Scientist: The target is a Bacteroides glycosyltransferase, or possibly one domain of it: MQTYYKGTDVLVDAVNLLPAEYSEKIETRIVGGVGESYLQELKGKDSNSLIHWKSYFLPNDELYEEINNSDVLVLPYREISQSGVLLLSIYFEKNIICSDLPSFVETIHGDLDNSLDHDFFFKNNDPSSLCELLMRYIDSNINNEKIQYRIKYLKNLYSWENAAKATISIYRK

The starting design is an 80-residue minibinder: RIKIKFLDASDSQVFVILLDEFIEYVHELVDDDDDASDFIQDFDERLDEFEEYVEENPDDDDFDEFRPLEAFLTELFRRR

Co-folded model of the target and the binder:
């Protein structure tokens, strides 16, 4: 299944694991396209209708609106060879929860330490681990100020201006 | 209520967005007669082909023809 690597089902399972008092404190939205048969299977797993689905290819304007209207972006990928979706999330300065994939860990660390790993990562392919991190978010048991400081630091570290200058310098020499 | 969102967007759409932002900054830095202008024109043409491919194939994350462009951008941000 082509979209299995994105781990959408890990998020669905994590949300289903939330105790009721936590479920009522979140609004979970899954936006973007998945294959029709896989999507129907995932919607069937959302037995309590806890998730709002927007299951079509979002034009860029609509995608940006969904990003801006979120408190935390979840990237539950089982595998990924690059960090494009994570970089996009950083540019929007959103809080991020992602699986502990090496590429995600490397990008979140940048040239900094691992002191916020507990606030960014859940164990890959582990809905219970994601559920626990979601509950910490709901309980405000995360260091939001340090998280936002790191994200803004990374946005500057991975700046488009620096990438452009580095590229131009290669081709001018 | 805390708004939790997973962007199940196409990885290729995300890369088009990132590449568009990158090349806009490059154009701000390079004049037409710059030594880098040939690279930039080649990059623009490849990006236009990639964008067209993504619009025509929104569910296709296996885009072998455009892997060199993806790898290039990924390396730009991974290091340095």
């Amino acid at each position: 299944m082509q979209t299995y690597y994105k781990g959408t089902d890990v998020l669905v399972d994590a949300v289903n694991l939330l105790p009721a008092e936590y479920s009522e404190k979140i609004e979970t939205r899954i936006v973007g396209g998945v294959g029709e048969s896989y999507l129907q299977e995932l919607k069937g797993k959302d037995s309590n209708s806890l998730i709002h689905w927007k299951s079509y290819f979002l034009p860029n304007d609509e995608l940006y609106e969904e990003i801006n209207n979120s408190d935390v972006l979840v990237l539950p990928y089982r595998e990924i060879s690059q960090s494009g979706v994570l970089l996009l999330s950083i540019y929007f300065e959103k809080n991020i929860i992602c699986s502990d994939l090496p590429s995600f860990v490397e990008t979140i660390h940048g040239d900094l330490d691992n002191s916020l790993d507990h606030d960014f990562f859940f164990k890959n392919n582990d809905p219970s681990s994601l559920c626990e991190l979601l509950m910490r978010y709901i309980d405000s048991n995360i260091n939001n100020e340090k998280i936002q400081y790191r994200i803004k630091y990374l946005k500057n570290l991975y700046s488009w201006e620096n990438a452009a200058k580095a590229t131009i310098s290669i081709y001018r020499k | 209520r805390i708004k939790i969102k997973f962007l199940d967007a196409s990885d290729s759409q995300v890369f088009v967005i990132l590449l568009d932002e990158f090349i806009e900054y490059v154009h701000e830095l390079v004049d037409d007669d710059d030594d880098a202008s040939d690279f930039i024109q080649d990059f623009d043409e490849r990006l236009d082909e990639f964008e067209e491919y993504v619009e025509e194939n929104p569910d296709d994350d296996d885009f072998d023809e455009f892997r060199p462009l993806e790898a290039f951008l990924t390396e730009l941000f991974r290091r340095r």

Where do they meet?

Colleague: The binder's strand pairs with target strands around Glu27 and Val72, while its first helix lies against target residues including Asn60, Leu88 and Trp160. Every structure and binding outcome here is computed, not measured. Each design is compared with the best so far, the reference.

Scientist: Take lysine 3 to arginine, in the binder's strand. Lys3 hydrogen-bonds to the target's Asn69 and rests against Ser70.

Colleague: Predicted binding is about unchanged, so the starting design remains the reference. Arg3 adds a salt bridge to the target's Asp71, but hydrogen bonds to target Tyr5 and Tyr77 disappear elsewhere, perhaps offsetting it.

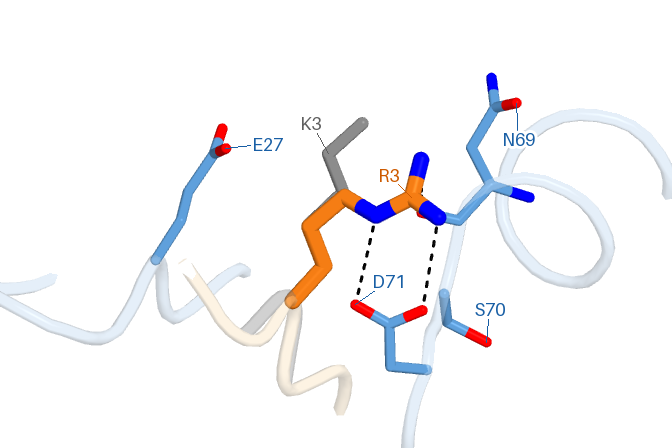
Lysine 3 to arginine near target Asn69 and Asp71, with the old side chain gray, the new one orange and target residues blue. Dashes in these pictures mark polar contacts in a single prediction; the description keeps to bonds found in a majority of the models.

Scientist: What about isoleucine 2 to valine, lysine 3 to valine and leucine 76 to threonine? Ile2 touches the target's Ile138, Lys3 its Asn69, and Leu76 grazes its Ala163 and Thr167.

Colleague: That design is level by the score and is not kept. Val2 loses Ile138, Val3 trades Asn69 for the target's Glu27, and Thr76 settles against Ala163. The backbone pairing survives, which may explain the tolerance.

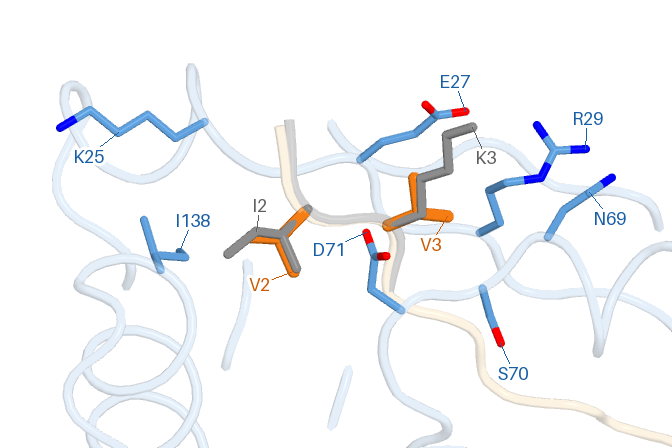
Isoleucine 2 to valine and lysine 3 to valine, with target Glu27, Ser70 and Ile138.

Scientist: Now lysine 5 to alanine, tyrosine 25 to glutamate and phenylalanine 77 to isoleucine. The strand's Lys5 forms a salt bridge with target Glu66 but sits near Arg29. In the helices, Tyr25 touches target Trp160 and Glu161, and Phe77 touches Leu87, Tyr158, Trp160 and Ala163.

Colleague: This is a predicted gain and becomes the reference. Ala5 retains only backbone bonds, Glu25 adds target Ala164 but faces Glu161's like charge, and Ile77 keeps just Leu87. Relieving repulsion from Arg29 may help, though no mutation can be credited individually.

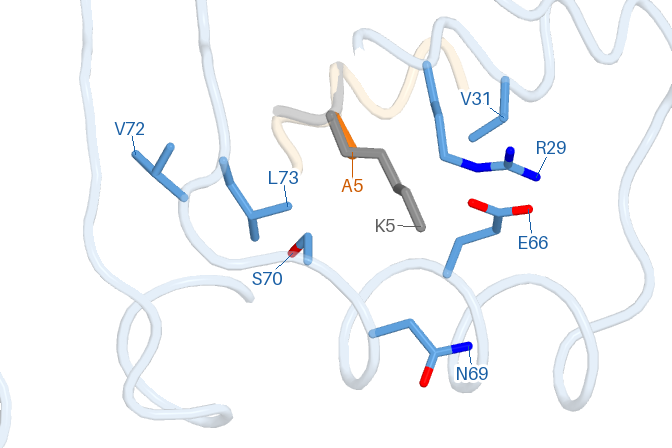
Lysine 5 to alanine, with target Arg29, Glu66 and Val72.

Scientist: And leucine 7 to serine? This strand residue nestles against the target's Leu63, Ile67 and Leu73.

Colleague: It is predicted to diminish binding, so Leu7 stays. Ser7 only skims the target. A small polar side chain probably leaves that hydrophobic patch poorly filled.

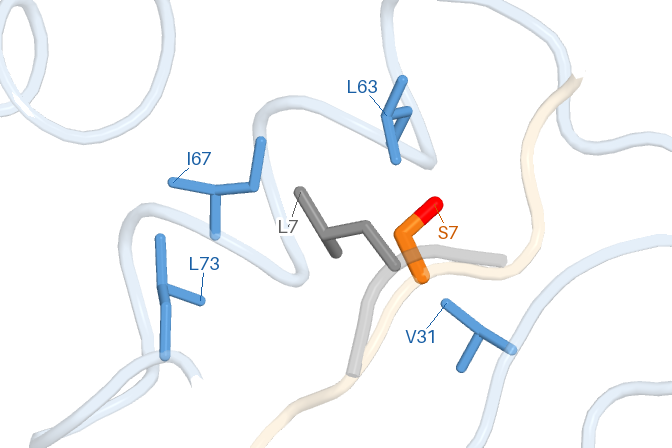
Leucine 7 to serine, with target Leu63, Ile67 and Leu73.

Scientist: Consider valine 14 to serine, leucine 18 to methionine and arginine 80 to histidine. In the first helix, Val14 and Leu18 both touch target Gly84 and Leu88, and Leu18 also meets Leu87 and Trp160. The terminal Arg80 brushes the target near Tyr158.

Colleague: The combination is inferior by the score and is dropped. Ser14 adds target Val85, Met18 exchanges Gly84 for Tyr91, and His80 makes little contact. Placing a hydroxyl among nonpolar groups could be costly, but that effect is not isolated.

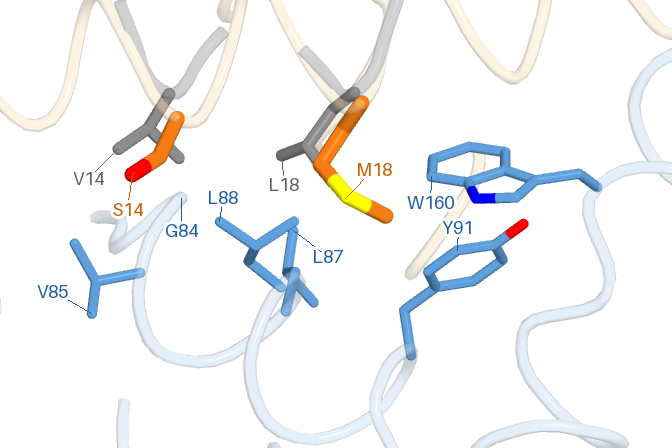
Valine 14 to serine and leucine 18 to methionine, with target Gly84, Leu88 and Tyr91.

Scientist: How does isoleucine 17 to leucine fare? Ile17, on the same helix, lies against target Asn60 and Tyr64.

Colleague: There is no clear predicted change, and the reference stands. Leu17 keeps both neighbors and reaches target Leu88, apparently a near-equivalent fit.

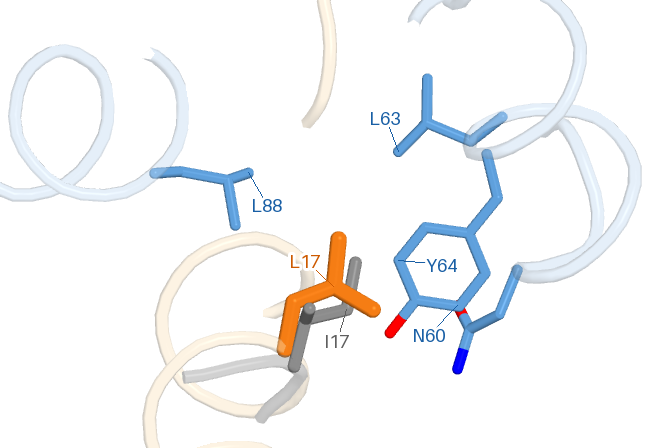
Isoleucine 17 to leucine, with target Asn60, Tyr64 and Leu88.

Scientist: And isoleucine 17 to methionine, against that same Asn60 and Tyr64?

Colleague: It ties by the score, so Ile17 remains. Met17 gives up Asn60, keeps Tyr64 and reaches target Leu63 and Leu88. This spot seems to accept several hydrophobic shapes.

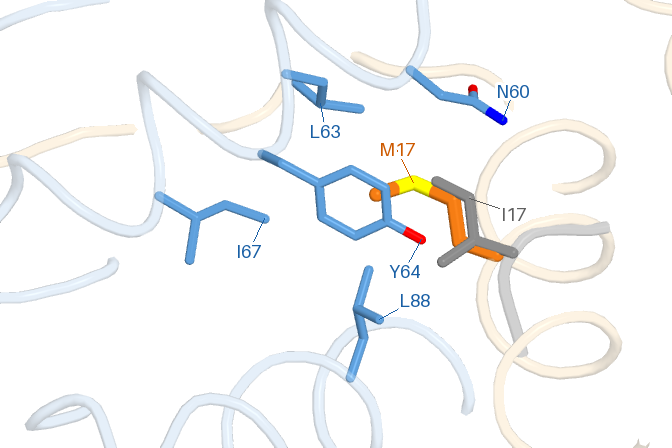
Isoleucine 17 to methionine, with target Leu63, Tyr64 and Leu88.

Scientist: What of lysine 3 to glycine? In this reference, Lys3 leans on the target's Glu27.

Colleague: Predicted binding holds steady, and the mutation is not adopted. Gly3 loses Glu27 but preserves the backbone bonds to target Asp71 and Val72. Together with the arginine and valine results, that suggests the backbone does the work here.

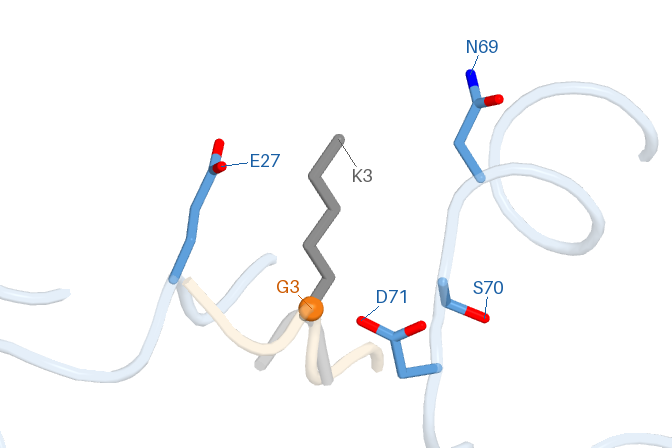
Lysine 3 to glycine, with target Glu27 and Asp71.

Scientist: Next, isoleucine 4 to valine, phenylalanine 63 to glutamate and glutamate 70 to lysine. The strand's Ile4 sits among target Ile26, Thr28, Val72, Val74 and Leu134. Neither Phe63, in a loop, nor Glu70, in the third helix, has a lasting target contact.

Colleague: Together they are predicted to boost binding, making this the reference. Val4 keeps all those neighbors except Thr28, Glu63 and Lys70 stay off the interface, and the binder's Arg80 picks up target Tyr158 and Trp160. Valine suits strands and may fit more easily, but the other mutations could act through the binder's own fold.

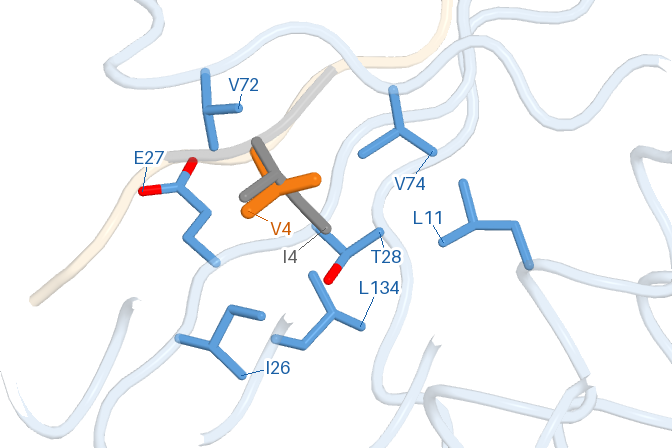
Isoleucine 4 to valine, with target Ile26, Thr28, Val72 and Leu134.

Scientist: Then arginine 1 to phenylalanine, glutamine 13 to phenylalanine and valine 54 to methionine? Arg1 hydrogen-bonds to target Ile26's backbone. Gln13, in the first helix, hydrogen-bonds to target Asn60 and Leu58's backbone. Both Gln13 and the second helix's Val54 touch target Phe57.

Colleague: They bring a large predicted loss and are discarded. Phe13 and Met54 still touch Phe57, and Phe1 still lies along the target strand, but the hydrogen bonds you describe are gone. Their absence is a plausible cause, since phenylalanine's ring cannot replace them.

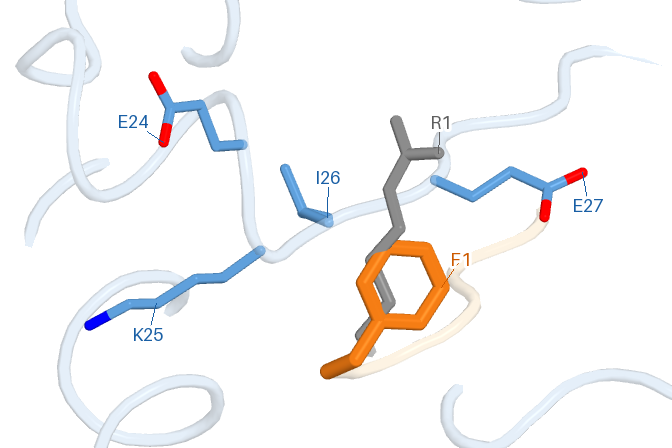
Arginine 1 to phenylalanine, with target Lys25, Ile26 and Glu27.

Scientist: How about alanine 5 to glycine, aspartate 11 to histidine and isoleucine 77 to lysine? Ala5 pairs with target Val72 and Val74, the first helix's Asp11 hydrogen-bonds to target Tyr5, and Ile77 touches target Leu87.

Colleague: By the score this is far inferior, and the reference is retained. Gly5 stays paired, but His11 loses Tyr5 and Lys77 has no persistent contact. Glycine may loosen the strand, and lysine may suit a nonpolar neighbor poorly; the effects cannot be separated.

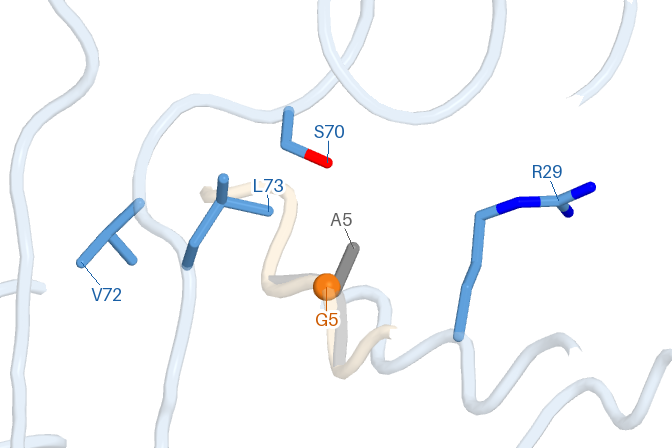
Alanine 5 to glycine, with target Arg29 and Val72.

Scientist: Take arginine 1 to lysine, glutamate 55 to serine and phenylalanine 72 to glycine. Arg1 touches target Lys25 and Glu27 and bonds to Ile26. The helical Glu55 and Phe72 only graze target Phe57 and Thr167, respectively.

Colleague: Predicted binding is greatly diminished, so none is kept. Lys1 retains only Lys25, and Ser55 and Gly72 lose touch. Those modest changes hardly explain the size of the drop. Glycine might destabilize the binder's third helix.

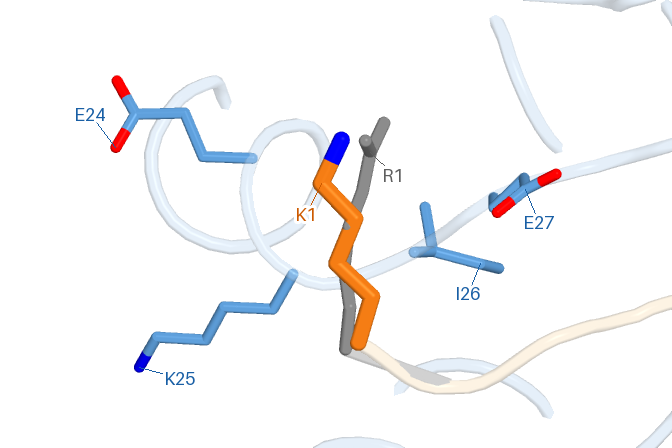
Arginine 1 to lysine, with target Lys25, Ile26 and Glu27.

Scientist: What does glutamine 13 to aspartate do? Gln13 has those hydrogen bonds to target Leu58 and Asn60, beside Phe57.

Colleague: The predicted loss is large, and Gln13 stays. The binder cannot be placed reliably, so its new contacts are unknown. Aspartate is shorter, charged and, like phenylalanine, lacks a side-chain hydrogen-bond donor, suggesting that glutamine's amide matters.

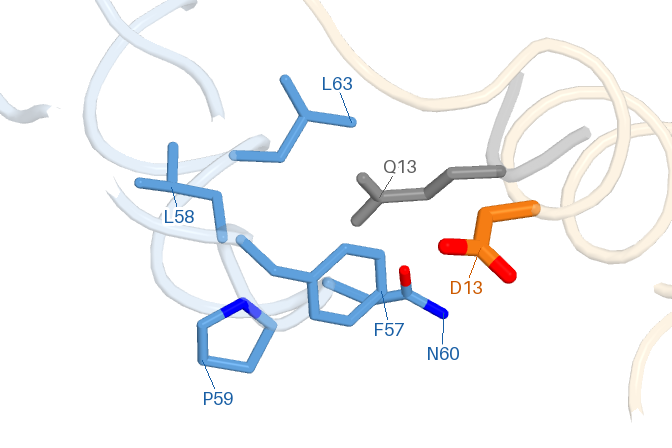
Glutamine 13 to aspartate, with target Phe57, Leu58 and Asn60.

Scientist: And phenylalanine 15 to aspartate? Phe15, in the first helix, rests on the target's Gln82.

Colleague: That design is superior by the score and becomes the reference. Asp15 has no consistent target contact, while the binder's Leu18 gains target Leu87. The contacts offer no clear explanation, though a largely exposed position might prefer a polar residue.

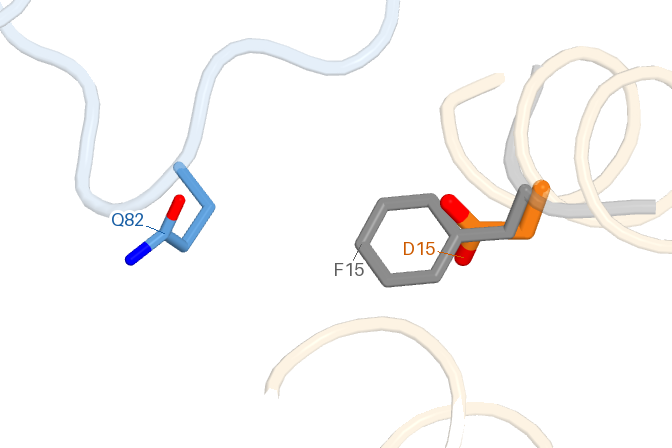
Phenylalanine 15 to aspartate, with target Gln82.

Scientist: Consider leucine 19 to alanine, phenylalanine 22 to arginine and glutamate 55 to glutamine. Leu19 has no stable target contact. Phe22, on the same helix, fits against target Trp160, Ala163, Ala164 and Thr167, and Glu55 touches target Phe57.

Colleague: These are predicted to diminish binding sharply and are left out. Arg22 keeps only Trp160, Ala19 stays clear of the target, and Gln55 still touches Phe57. A charge on that mostly nonpolar surface is a likely cost, although losing Leu19 could also weaken the binder's core.

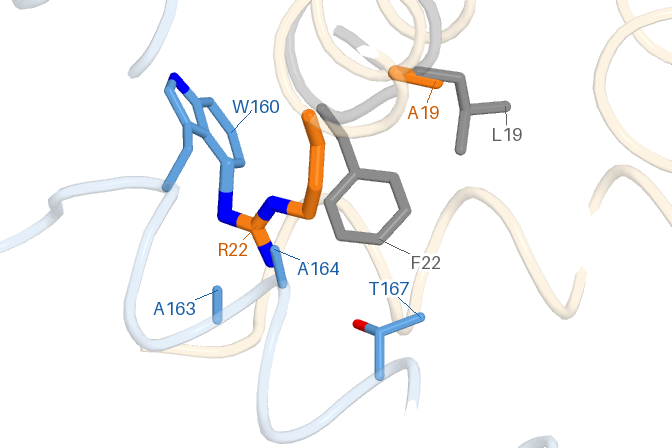
Leucine 19 to alanine and phenylalanine 22 to arginine, with target Trp160, Ala163, Ala164 and Thr167.

Scientist: Which design is best overall?

Colleague: The one carrying Val4, Ala5, Asp15, Glu25, Glu63, Lys70 and Ile77. It is far superior to the start by the score, and its interface is confidently predicted.

Its sequence is: RIKVAFLDASDSQVDVILLDEFIEEVHELVDDDDDASDFIQDFDERLDEFEEYVEENPDDDDEDEFRPLKAFLTELIRRR

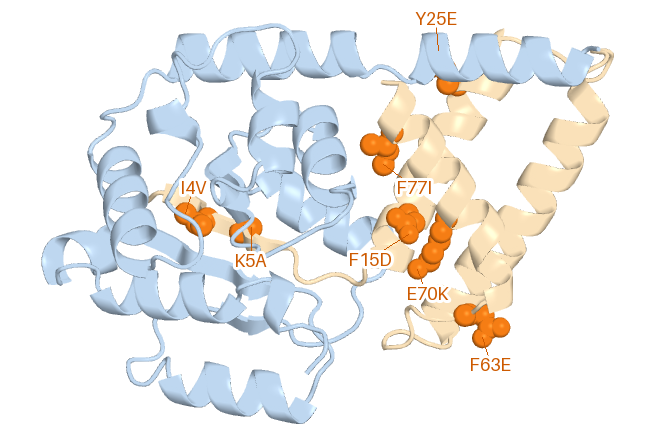
The final complex, with the target pale blue, the binder pale orange and side chains that differ from the start as orange spheres.

Scientist: So what does this target want from a binder?

Colleague: The predictions favor a strand paired with the target's strands, with nonpolar side chains at binder positions 4, 6 and 7. The clearest side-chain preferences are Leu7 against target Leu63 and Ile67, and Gln13 bonding to target Leu58 and Asn60. Combined mutations suggest, less firmly, keeping the binder's Arg1 and Asp11 for hydrogen bonds, and Val14, Leu18 and Phe22 for hydrophobic packing.

Binder position 3 is permissive, 17 accepts several hydrophobic residues, and 15 favors aspartate over phenylalanine. The predictions argue against serine at 7 and aspartate at 13 and, more tentatively, against a charge at 22 or glycine at 5 or 72.